Designing a nanobody against a YhcH/YjgK/YiaL family protein

The target, a YhcH/YjgK/YiaL family protein: MIIGNLNALPQAGLPLALRQILSRPECSLAALTAREDGRFQPADSDWYCTIGTAQTQAAEQRHTEYHHQWADIQVILSGKETIHAGTLYSGQPDDEQRKPDLFISQQTPQSVTLHLHAGDFAVFLPGEPHQALCAFATPAPVRKAVFKVPRSMLEAP

The starting nanobody, numbered sequentially along its chain: QVQLQESGGGLVQAGGSLRLSCTASGRTDSIYRMGWFRQAPGKDREFVAAIFIVGDVPDNAGSVKGRFTISRDNAKNTVYLQMNSLKPEDTAVYYCAASTEGFGRDPEDYDYWGQGTQVTVSS

Computed backbone of the complex, before any changes:
Amino acid sequence: MIIGNLNALPQAGLPLALRQILSRPECSLAALTAREDGRFQPADSDWYCTIGTAQTQAAEQRHTEYHHQWADIQVILSGKETIHAGTLYSGQPDDEQRKPDLFISQQTPQSVTLHLHAGDFAVFLPGEPHQALCAFATPAPVRKAVFKVPRSMLEAP
Amino acid sequence: QVQLQESGGGLVQAGGSLRLSCTASGRTDSIYRMGWFRQAPGKDREFVAAIFIVGDVPDNAGSVKGRFTISRDNAKNTVYLQMNSLKPEDTAVYYCAASTEGFGRDPEDYDYWGQGTQVTVSS
């Protein structure tokens, strides 16, 4: 789990592959904010980004998820988001796979609470449980960019 | 499991209006958002509009903004797409879709699909 702000990218201590992605001109906070909602993927890139508005909910209405093959870079463009996260892999063999590489953990993450504002980001590596789209106080819209980065990019030289 | 049933498709003249309905049944408490895609002959499914169940927050594609309105009836687990000022290019099969999480506009971001309802806009 790595936490930072797009306006202070060197301070985040990102792995080289992730720093190279977020350093692209089209991935600046201003560029992401101005972009239309939808998915984009640069030519010959194995990663992609989805920009859109989501609705935050009370934490008890949010699932906890993890991935095996993808890292998430979750960026707040406008609004606020609470994310609860675990520092330990807690997945069970019988956990629901709701989508390809989307597993639902029955364990509630309790070790980390993130309160994210515009420009803030959180990186969840493969295996790291996270409960996203939690409200600060009351449910509200949040606009975000979510990067999906394949595990192979993190393991490449 | 969630089942989706569309209704309200048909033939309409350009400039006319049509209202699509989609009713969800089964495990409807798991639904995070419901929406509409459309597929014209020879084209891929494209996002039209969706609504988040909490707060009834709409998300409209730019191509239909100002002409189409998505709304929801909580008591009936039903989503409506009000289509006004219809154009021949709006002719497509319209699919209801539902998602249990996320916010993307691609078909792969949705978990459940209806059978589709034909909308034909004559010039």
């Amino acid at each position: 789990m790595i936490i930072g702000n797009l306006n202070a990218l060197p301070q985040a201590g990102l792995p080289l592959a992730l720093r190279q992605i977020l350093s692209r001109p089209e991935c600046s906070l201003a560029a992401l904010t101005a972009r239309e909602d939808g998915r984009f993927q640069p030519a010959d890139s194995d990663w992609y980004c989805t920009i859109g508005t989501a609705q935050t909910q009370a934490a008890e209405q949010r699932h906890t998820e993890y991935h095996h093959q993808w890292a998430d870079i979750q960026v707040i463009l406008s609004g606020k988001e609470t994310i609860h996260a675990g520092t330990l892999y807690s997945g069970q063999p019988d956990d629901e796979q709701r989508k390809p590489d989307l597993f639902i953990s029955q364990q509630t993450p309790q070790s980390v609470t993130l309160h994210l504002h515009a420009g803030d980001f959180a990186v969840f590596l493969p295996g790291e449980p996270h409960q996203a789209l939690c409200a600060f106080a009351t449910p509200a819209p949040v606009r975000k960019a979510v990067f999906k980065v394949p595990r192979s990019m993190l393991e490449a030289p | 499991q969630v089942q989706l049933q569309e209704s309200g498709g048909g033939l309409v003249q350009a400039g006319g209006s049509l209202r699509l309905s989609c009713t969800a049944s089964g495990r409807t408490d798991s639904i995070y958002r419901m929406g509409w895609f459309r597929q014209a002959p020879g084209k891929d499914r494209e996002f039209v509009a969706a609504i988040f169940i909490v707060g009834d927050v709409p998300d409209n594609a730019g191509s239909v903004k100002g002409r189409f309105t998505i709304s929801r009836d909580n008591a009936k687990n039903t989503v409506y797409l009000q289509m006004n000022s219809l154009k021949p290019e709006d002719t497509a099969v319209y699919y209801c879709a539902a998602s249990t999480e996320g916010f993307g506009r691609d078909p792969e971001d949705y978990d459940y699909w209806g059978q589709g309802t034909q909308v034909t806009v004559s010039s």

All structures and outcomes here were computed, not measured, and real binding may differ.

The first design combined Tyr32→Asp in CDR1 with Phe103→Arg and Gly104→Ala in CDR3. Tyr32 hydrogen-bonded to the backbone of target Gln55 and touched Gln57. Phe103 lay across the target's strands at Thr50, Ile51, Gly52, Ala54, Lys144 and Val146, while Gly104 grazed target Thr50. The design was predicted to bind far worse than the start, which remained the incumbent. No reliable complex emerged. Charging a side chain on that largely nonpolar patch may have been costly, but the three mutations could not be separated.

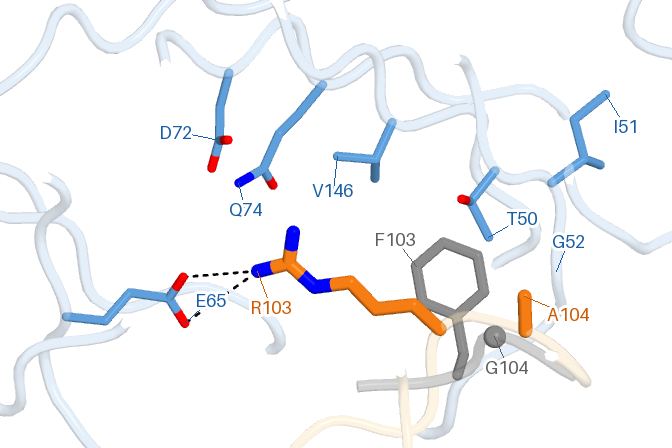
Phe103→Arg and Gly104→Ala near target Thr50, Ile51 and Gly52, with old side chains gray, new ones orange and target residues blue. The close-ups each come from a single predicted structure, whose polar contacts are dashed; the text counts only contacts that most of the models share.

Asp106→Glu lengthened a CDR3 residue that only brushed target Arg39. It was predicted to strengthen binding and became the incumbent. Glu106 touched the arginine just as lightly, so the contacts did not explain the gain.

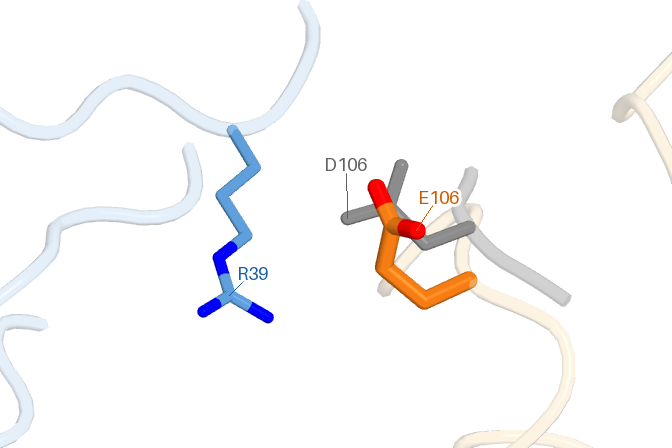
Asp106→Glu beside target Arg39.

Next came Val54→Arg in CDR2 and Phe103→Gln. The valine rested against target Gln55, Gln57 and Pro139, and the phenylalanine covered the strand patch. The predicted effect was negative. Arg54 touched target Gln57 and Gln61, while Gln103 kept contact with Gly52 and hydrogen-bonded to the Thr50 backbone. One hydrogen bond probably could not replace so much nonpolar contact.

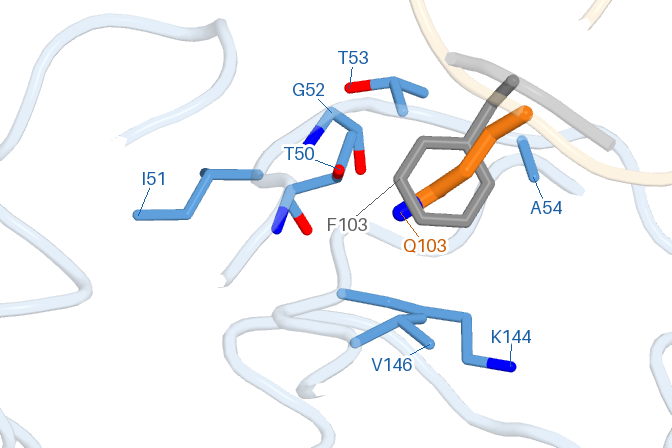
Phe103→Gln with target Thr50 to Ala54, Lys144 and Val146.

Glu101→Asp, Phe103→Tyr and Glu108→Met all fell in CDR3. Besides the ring's strand contacts, they involved Glu101's salt bridge to target Lys99 and contact with His63, and Glu108's salt bridge to target Arg39. This design was predicted to bind worse. Asp101 kept its partners, but Tyr103 lost target Thr50, Ile51 and Lys144 while gaining Thr53, and Met108 merely leaned on Arg39. The shifted ring or the missing charge pair could have been responsible.

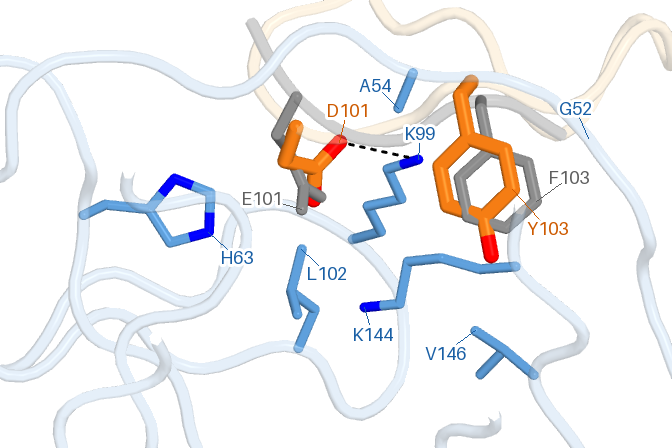
Phe103→Tyr and Glu101→Asp with target Gly52, Ala54, His63 and Lys99.

Ser30→Ile, Phe52→His and Asp111→Glu altered one residue in each CDR. Ser30 had no lasting partner, Phe52 lay along target Thr53 to Gln55, and Asp111 formed a salt bridge with target Lys99. Together they were predicted to strengthen binding, and all three entered the incumbent. Ile30 reached target Arg98, His52 hydrogen-bonded to the Thr53 backbone, and Glu111 traded the salt bridge for contact with Arg98 and Lys99. The nanobody's Arg27 also paired with target Glu96. Wider coverage of this loop may have helped, though no mutation could take sole credit.

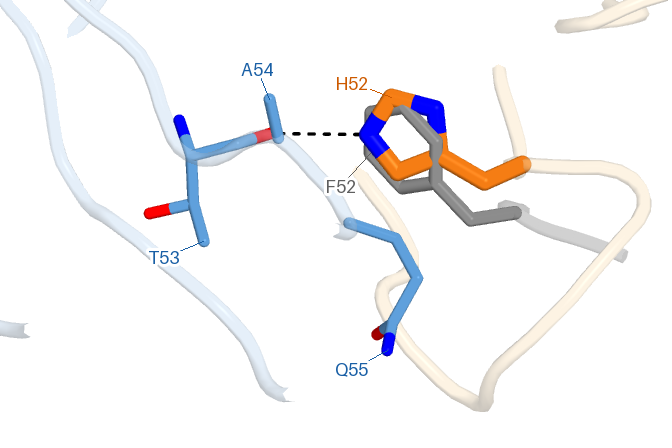
Phe52→His along target Thr53, Ala54 and Gln55.

Tyr32→Arg replaced a ring that bonded to the backbone of target Gln55 and touched Gln57 and Leu133. Predicted binding hardly changed, and the incumbent stayed. Arg32 hydrogen-bonded to target Gln57 and the Gln61 backbone but approached the like-charged Arg62, so gains and losses perhaps cancelled.

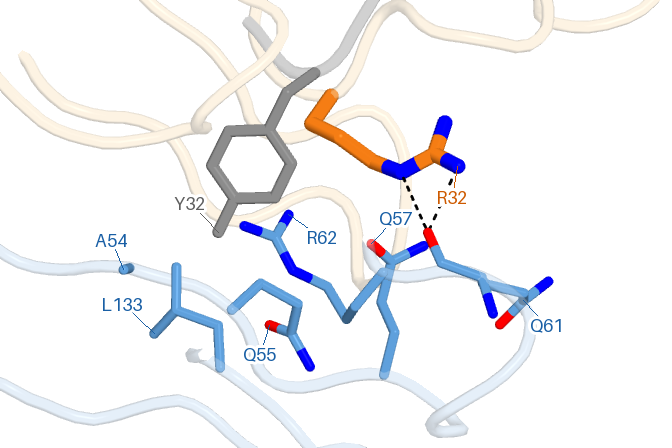
Tyr32→Arg among target Gln55, Gln57, Gln61, Arg62 and Leu133.

Ser99→Asp added a charge at a CDR3 position with no regular target contact. The mutation was predicted to weaken binding. Asp99 formed a salt bridge with target Lys99, but the nanobody's His52 lost its backbone hydrogen bond. With the nanobody's Glu101 already serving that lysine, another acid may have offered little.

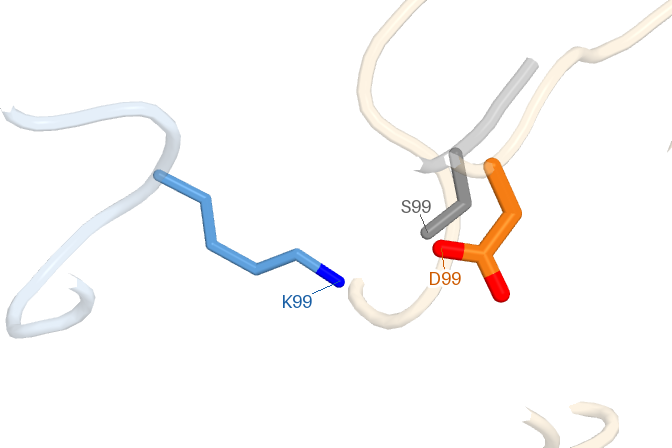
Ser99→Asp beside target Lys99.

Arg27→Ile changed the CDR1 residue that paired with target Glu96 while sitting near the like-charged Arg98. Here the predicted effect was negative. Ile27 found no consistent partner, suggesting that the salt bridge outweighed the neighboring repulsion.

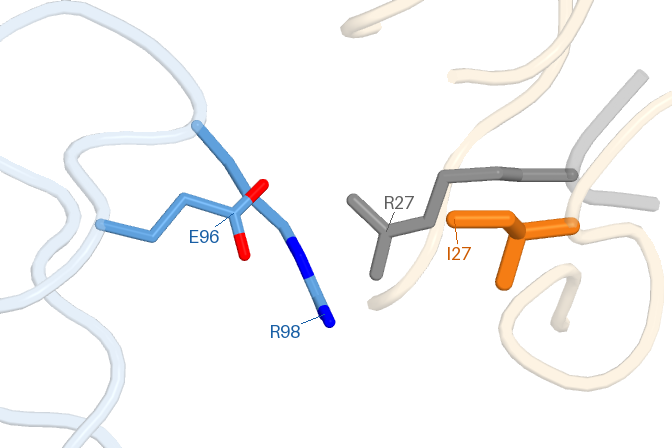
Arg27→Ile near target Glu96 and Arg98.

Glu106→Tyr exchanged an acid, by now resting against target Arg39, for an aromatic ring. The design was predicted to bind worse. Tyr106 still touched the arginine, so negative charge may have mattered even without a salt bridge, although charge alone would not explain glutamate's advantage over aspartate.

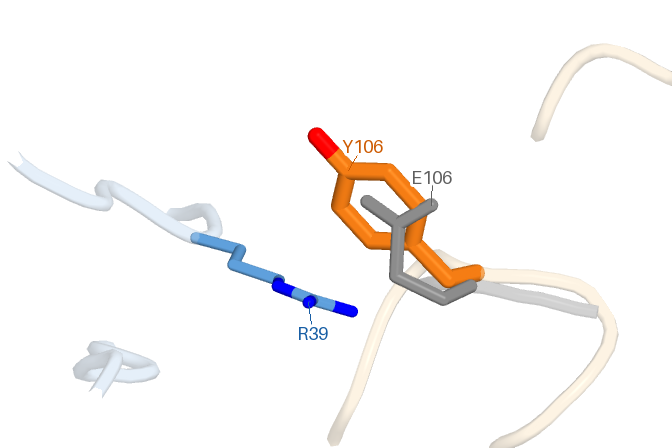
Glu106→Tyr beside target Arg39.

Glu108→Asp and Glu111→Asp shortened two acids, the first paired with target Arg39 and the second lying against target Arg98 and Lys99. The predicted effect was neutral, and the incumbent was retained. Asp108 kept its salt bridge and Asp111 formed one with Lys99. These flexible basic partners apparently accommodated either length.

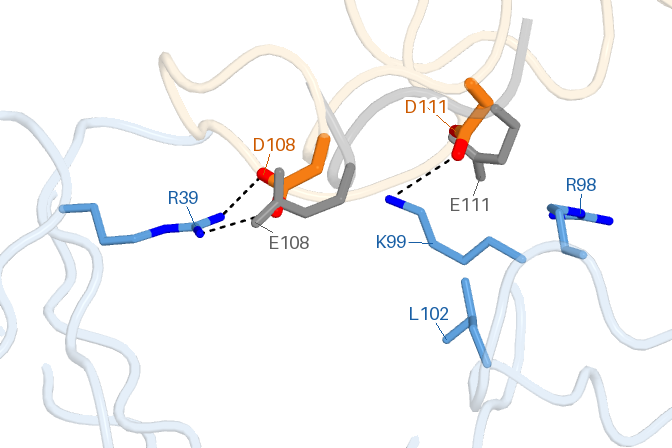
Glu108→Asp and Glu111→Asp with target Arg39, Arg98 and Lys99.

His52→Tyr came with Thr100→Ile in CDR3. The histidine bonded to the backbone of target Thr53 and touched Ala54 and Gln55, and the threonine touched target Arg98. The pair was predicted to weaken binding greatly. Tyr52 preserved the histidine's contacts and Ile100 added target Lys99, yet the nanobody's Tyr32 lost target Gln57 and Leu133, and its Val54 lost Gln55. The extra bulk may have displaced neighboring residues.

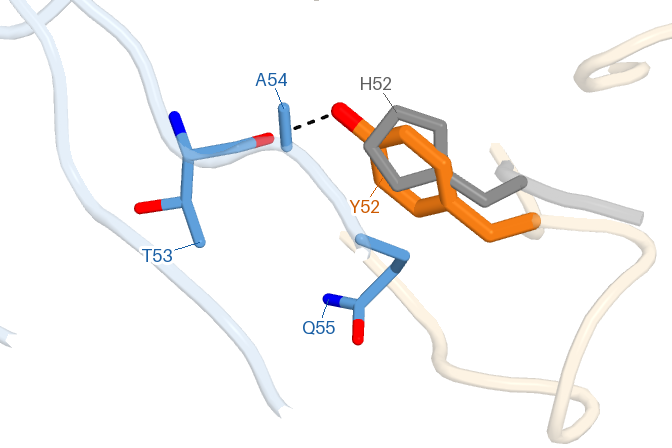
His52→Tyr along target Thr53, Ala54 and Gln55.

Another design carried Phe103→Gly, Arg105→Lys and Asp109→Gly in CDR3. Phe103 covered the strand patch, Arg105 bonded to the backbone of target Asp37, and Asp109 paired with target Arg39 while making a backbone hydrogen bond to Lys99. It was predicted to bind far worse, and the model could not place it with confidence. Two glycines plausibly removed anchors and loosened the loop.

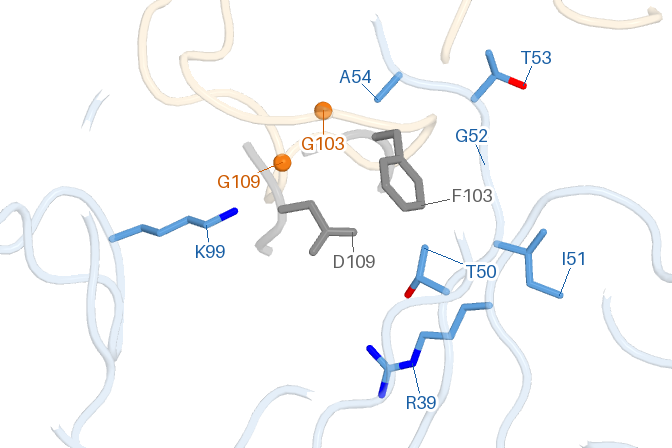
Phe103→Gly and Asp109→Gly with target Arg39, Thr50 to Ala54 and Lys99.

Glu101→Asp, Phe103→Pro and Glu111→Asp followed. Glu101 engaged target His63, Lys99 and Leu102, Phe103 spanned the strands, and Glu111 touched target Arg98 and Lys99. The predicted effect was strongly negative. Pro103 reached only target Gly52, and Asp101 lost its partners while staying near the like-charged Glu65, although Asp111 paired with Lys99. Since Asp101 had held its contacts in an earlier design, proline may have distorted the loop.

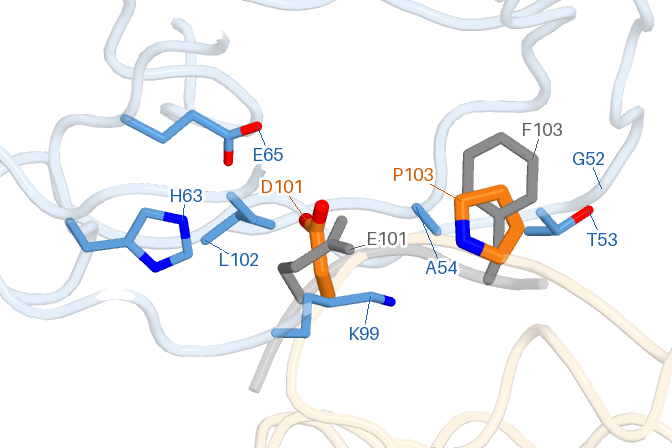
Phe103→Pro and Glu101→Asp with target Gly52, His63, Glu65 and Lys99.

Ile30→Val, Gly104→Ile and Arg105→Gln changed residues that respectively touched target Arg98, grazed Thr50 and bonded to the Asp37 backbone. This combination was predicted to bind much worse. Val30 kept its contact, but Ile104 had no stable partner and Gln105 only skimmed target Asp37. The loop may have needed glycine's flexibility, arginine's reach, or both.

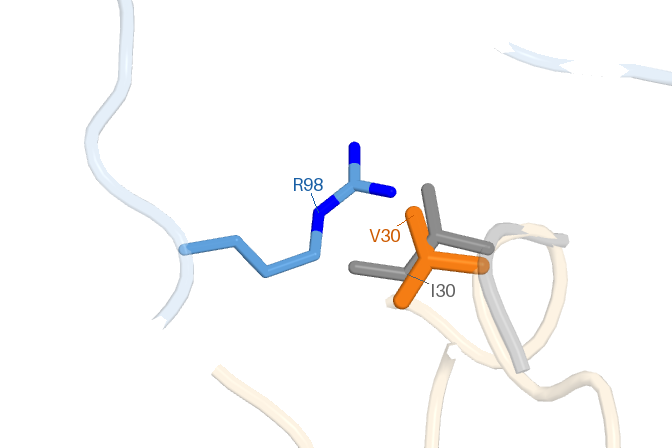
Ile30→Val beside target Arg98.

Pro58→Thr altered a CDR2 residue with no persistent target contact, and Phe103→Ile replaced the ring on the strands. The design was predicted to bind better and became the incumbent. Ile103 retained target Thr50, Ile51, Gly52, Ala54 and Lys144 but lost Thr53 and Val146, while Thr58 still had no partner. Elsewhere in the nanobody, Tyr32 gained target Arg62 and His52 lost its hydrogen bond. The patch seemed to accept an aliphatic side chain, but the contacts did not reveal which mutation helped.

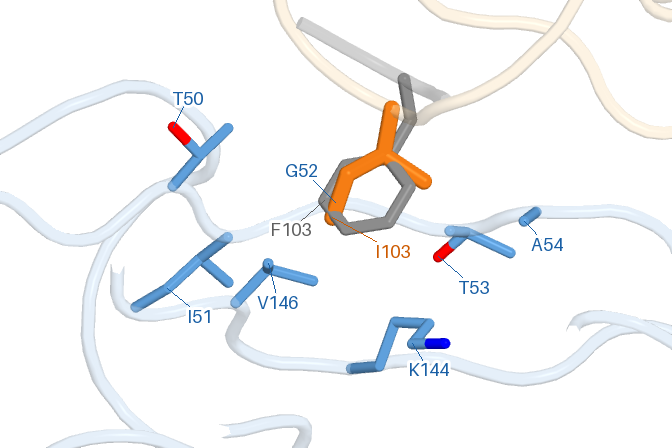
Phe103→Ile with target Thr50 to Ala54, Lys144 and Val146.

Val57→Ile enlarged a CDR2 residue touching target Thr53, Gln55 and Pro141. Predicted binding was about the same, so valine stayed. Ile57 added target Ala54, but neighboring contacts were both gained and lost, perhaps leaving no net benefit.

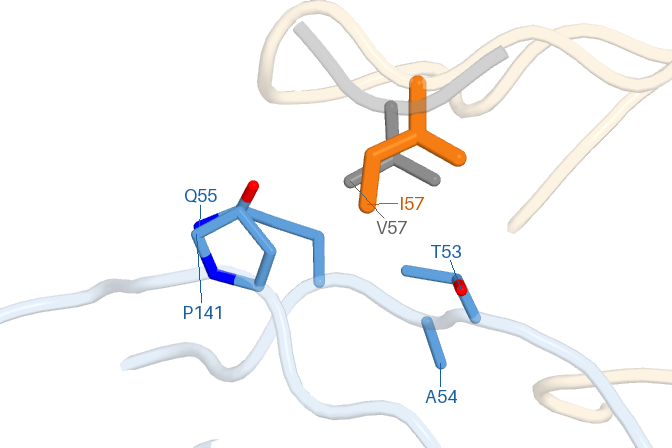
Val57→Ile with target Thr53, Ala54, Gln55 and Pro141.

The best design carried Ser30→Ile, Phe52→His, Pro58→Thr, Phe103→Ile, Asp106→Glu and Asp111→Glu. It had a confidently modelled interface and was predicted to bind far better than the start.

Its sequence: QVQLQESGGGLVQAGGSLRLSCTASGRTDIIYRMGWFRQAPGKDREFVAAIHIVGDVTDNAGSVKGRFTISRDNAKNTVYLQMNSLKPEDTAVYYCAASTEGIGREPEDYEYWGQGTQVTVSS

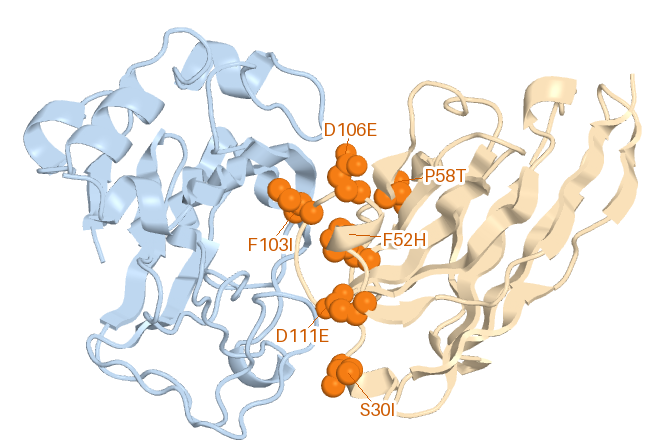
The final complex, with the target pale blue, the nanobody pale orange and side chains differing from the start as orange spheres.

The predictions favored a substantial hydrophobic side chain, isoleucine or phenylalanine, at nanobody position 103 over the target's strands. Designs with arginine, glutamine, tyrosine, glycine or proline there fared worse, though always alongside other mutations. Along target Thr53 to Gln57, the favored design used His52, small hydrophobic residues at 54 and 57, and Tyr32, where arginine was also tolerated.

At the target's charged loops, the predictions favored acids at nanobody positions 106 (glutamate), 108 and 109 facing Arg39, and at 101 and 111 facing Lys99. They also favored the nanobody's Arg27 opposite target Glu96, Ile30 against Arg98, and Arg105 beside Asp37. They argued against an extra acid at nanobody position 99, tyrosine at 106, enlarging 52 and 100 together, and combinations that replaced Gly104 or Arg105.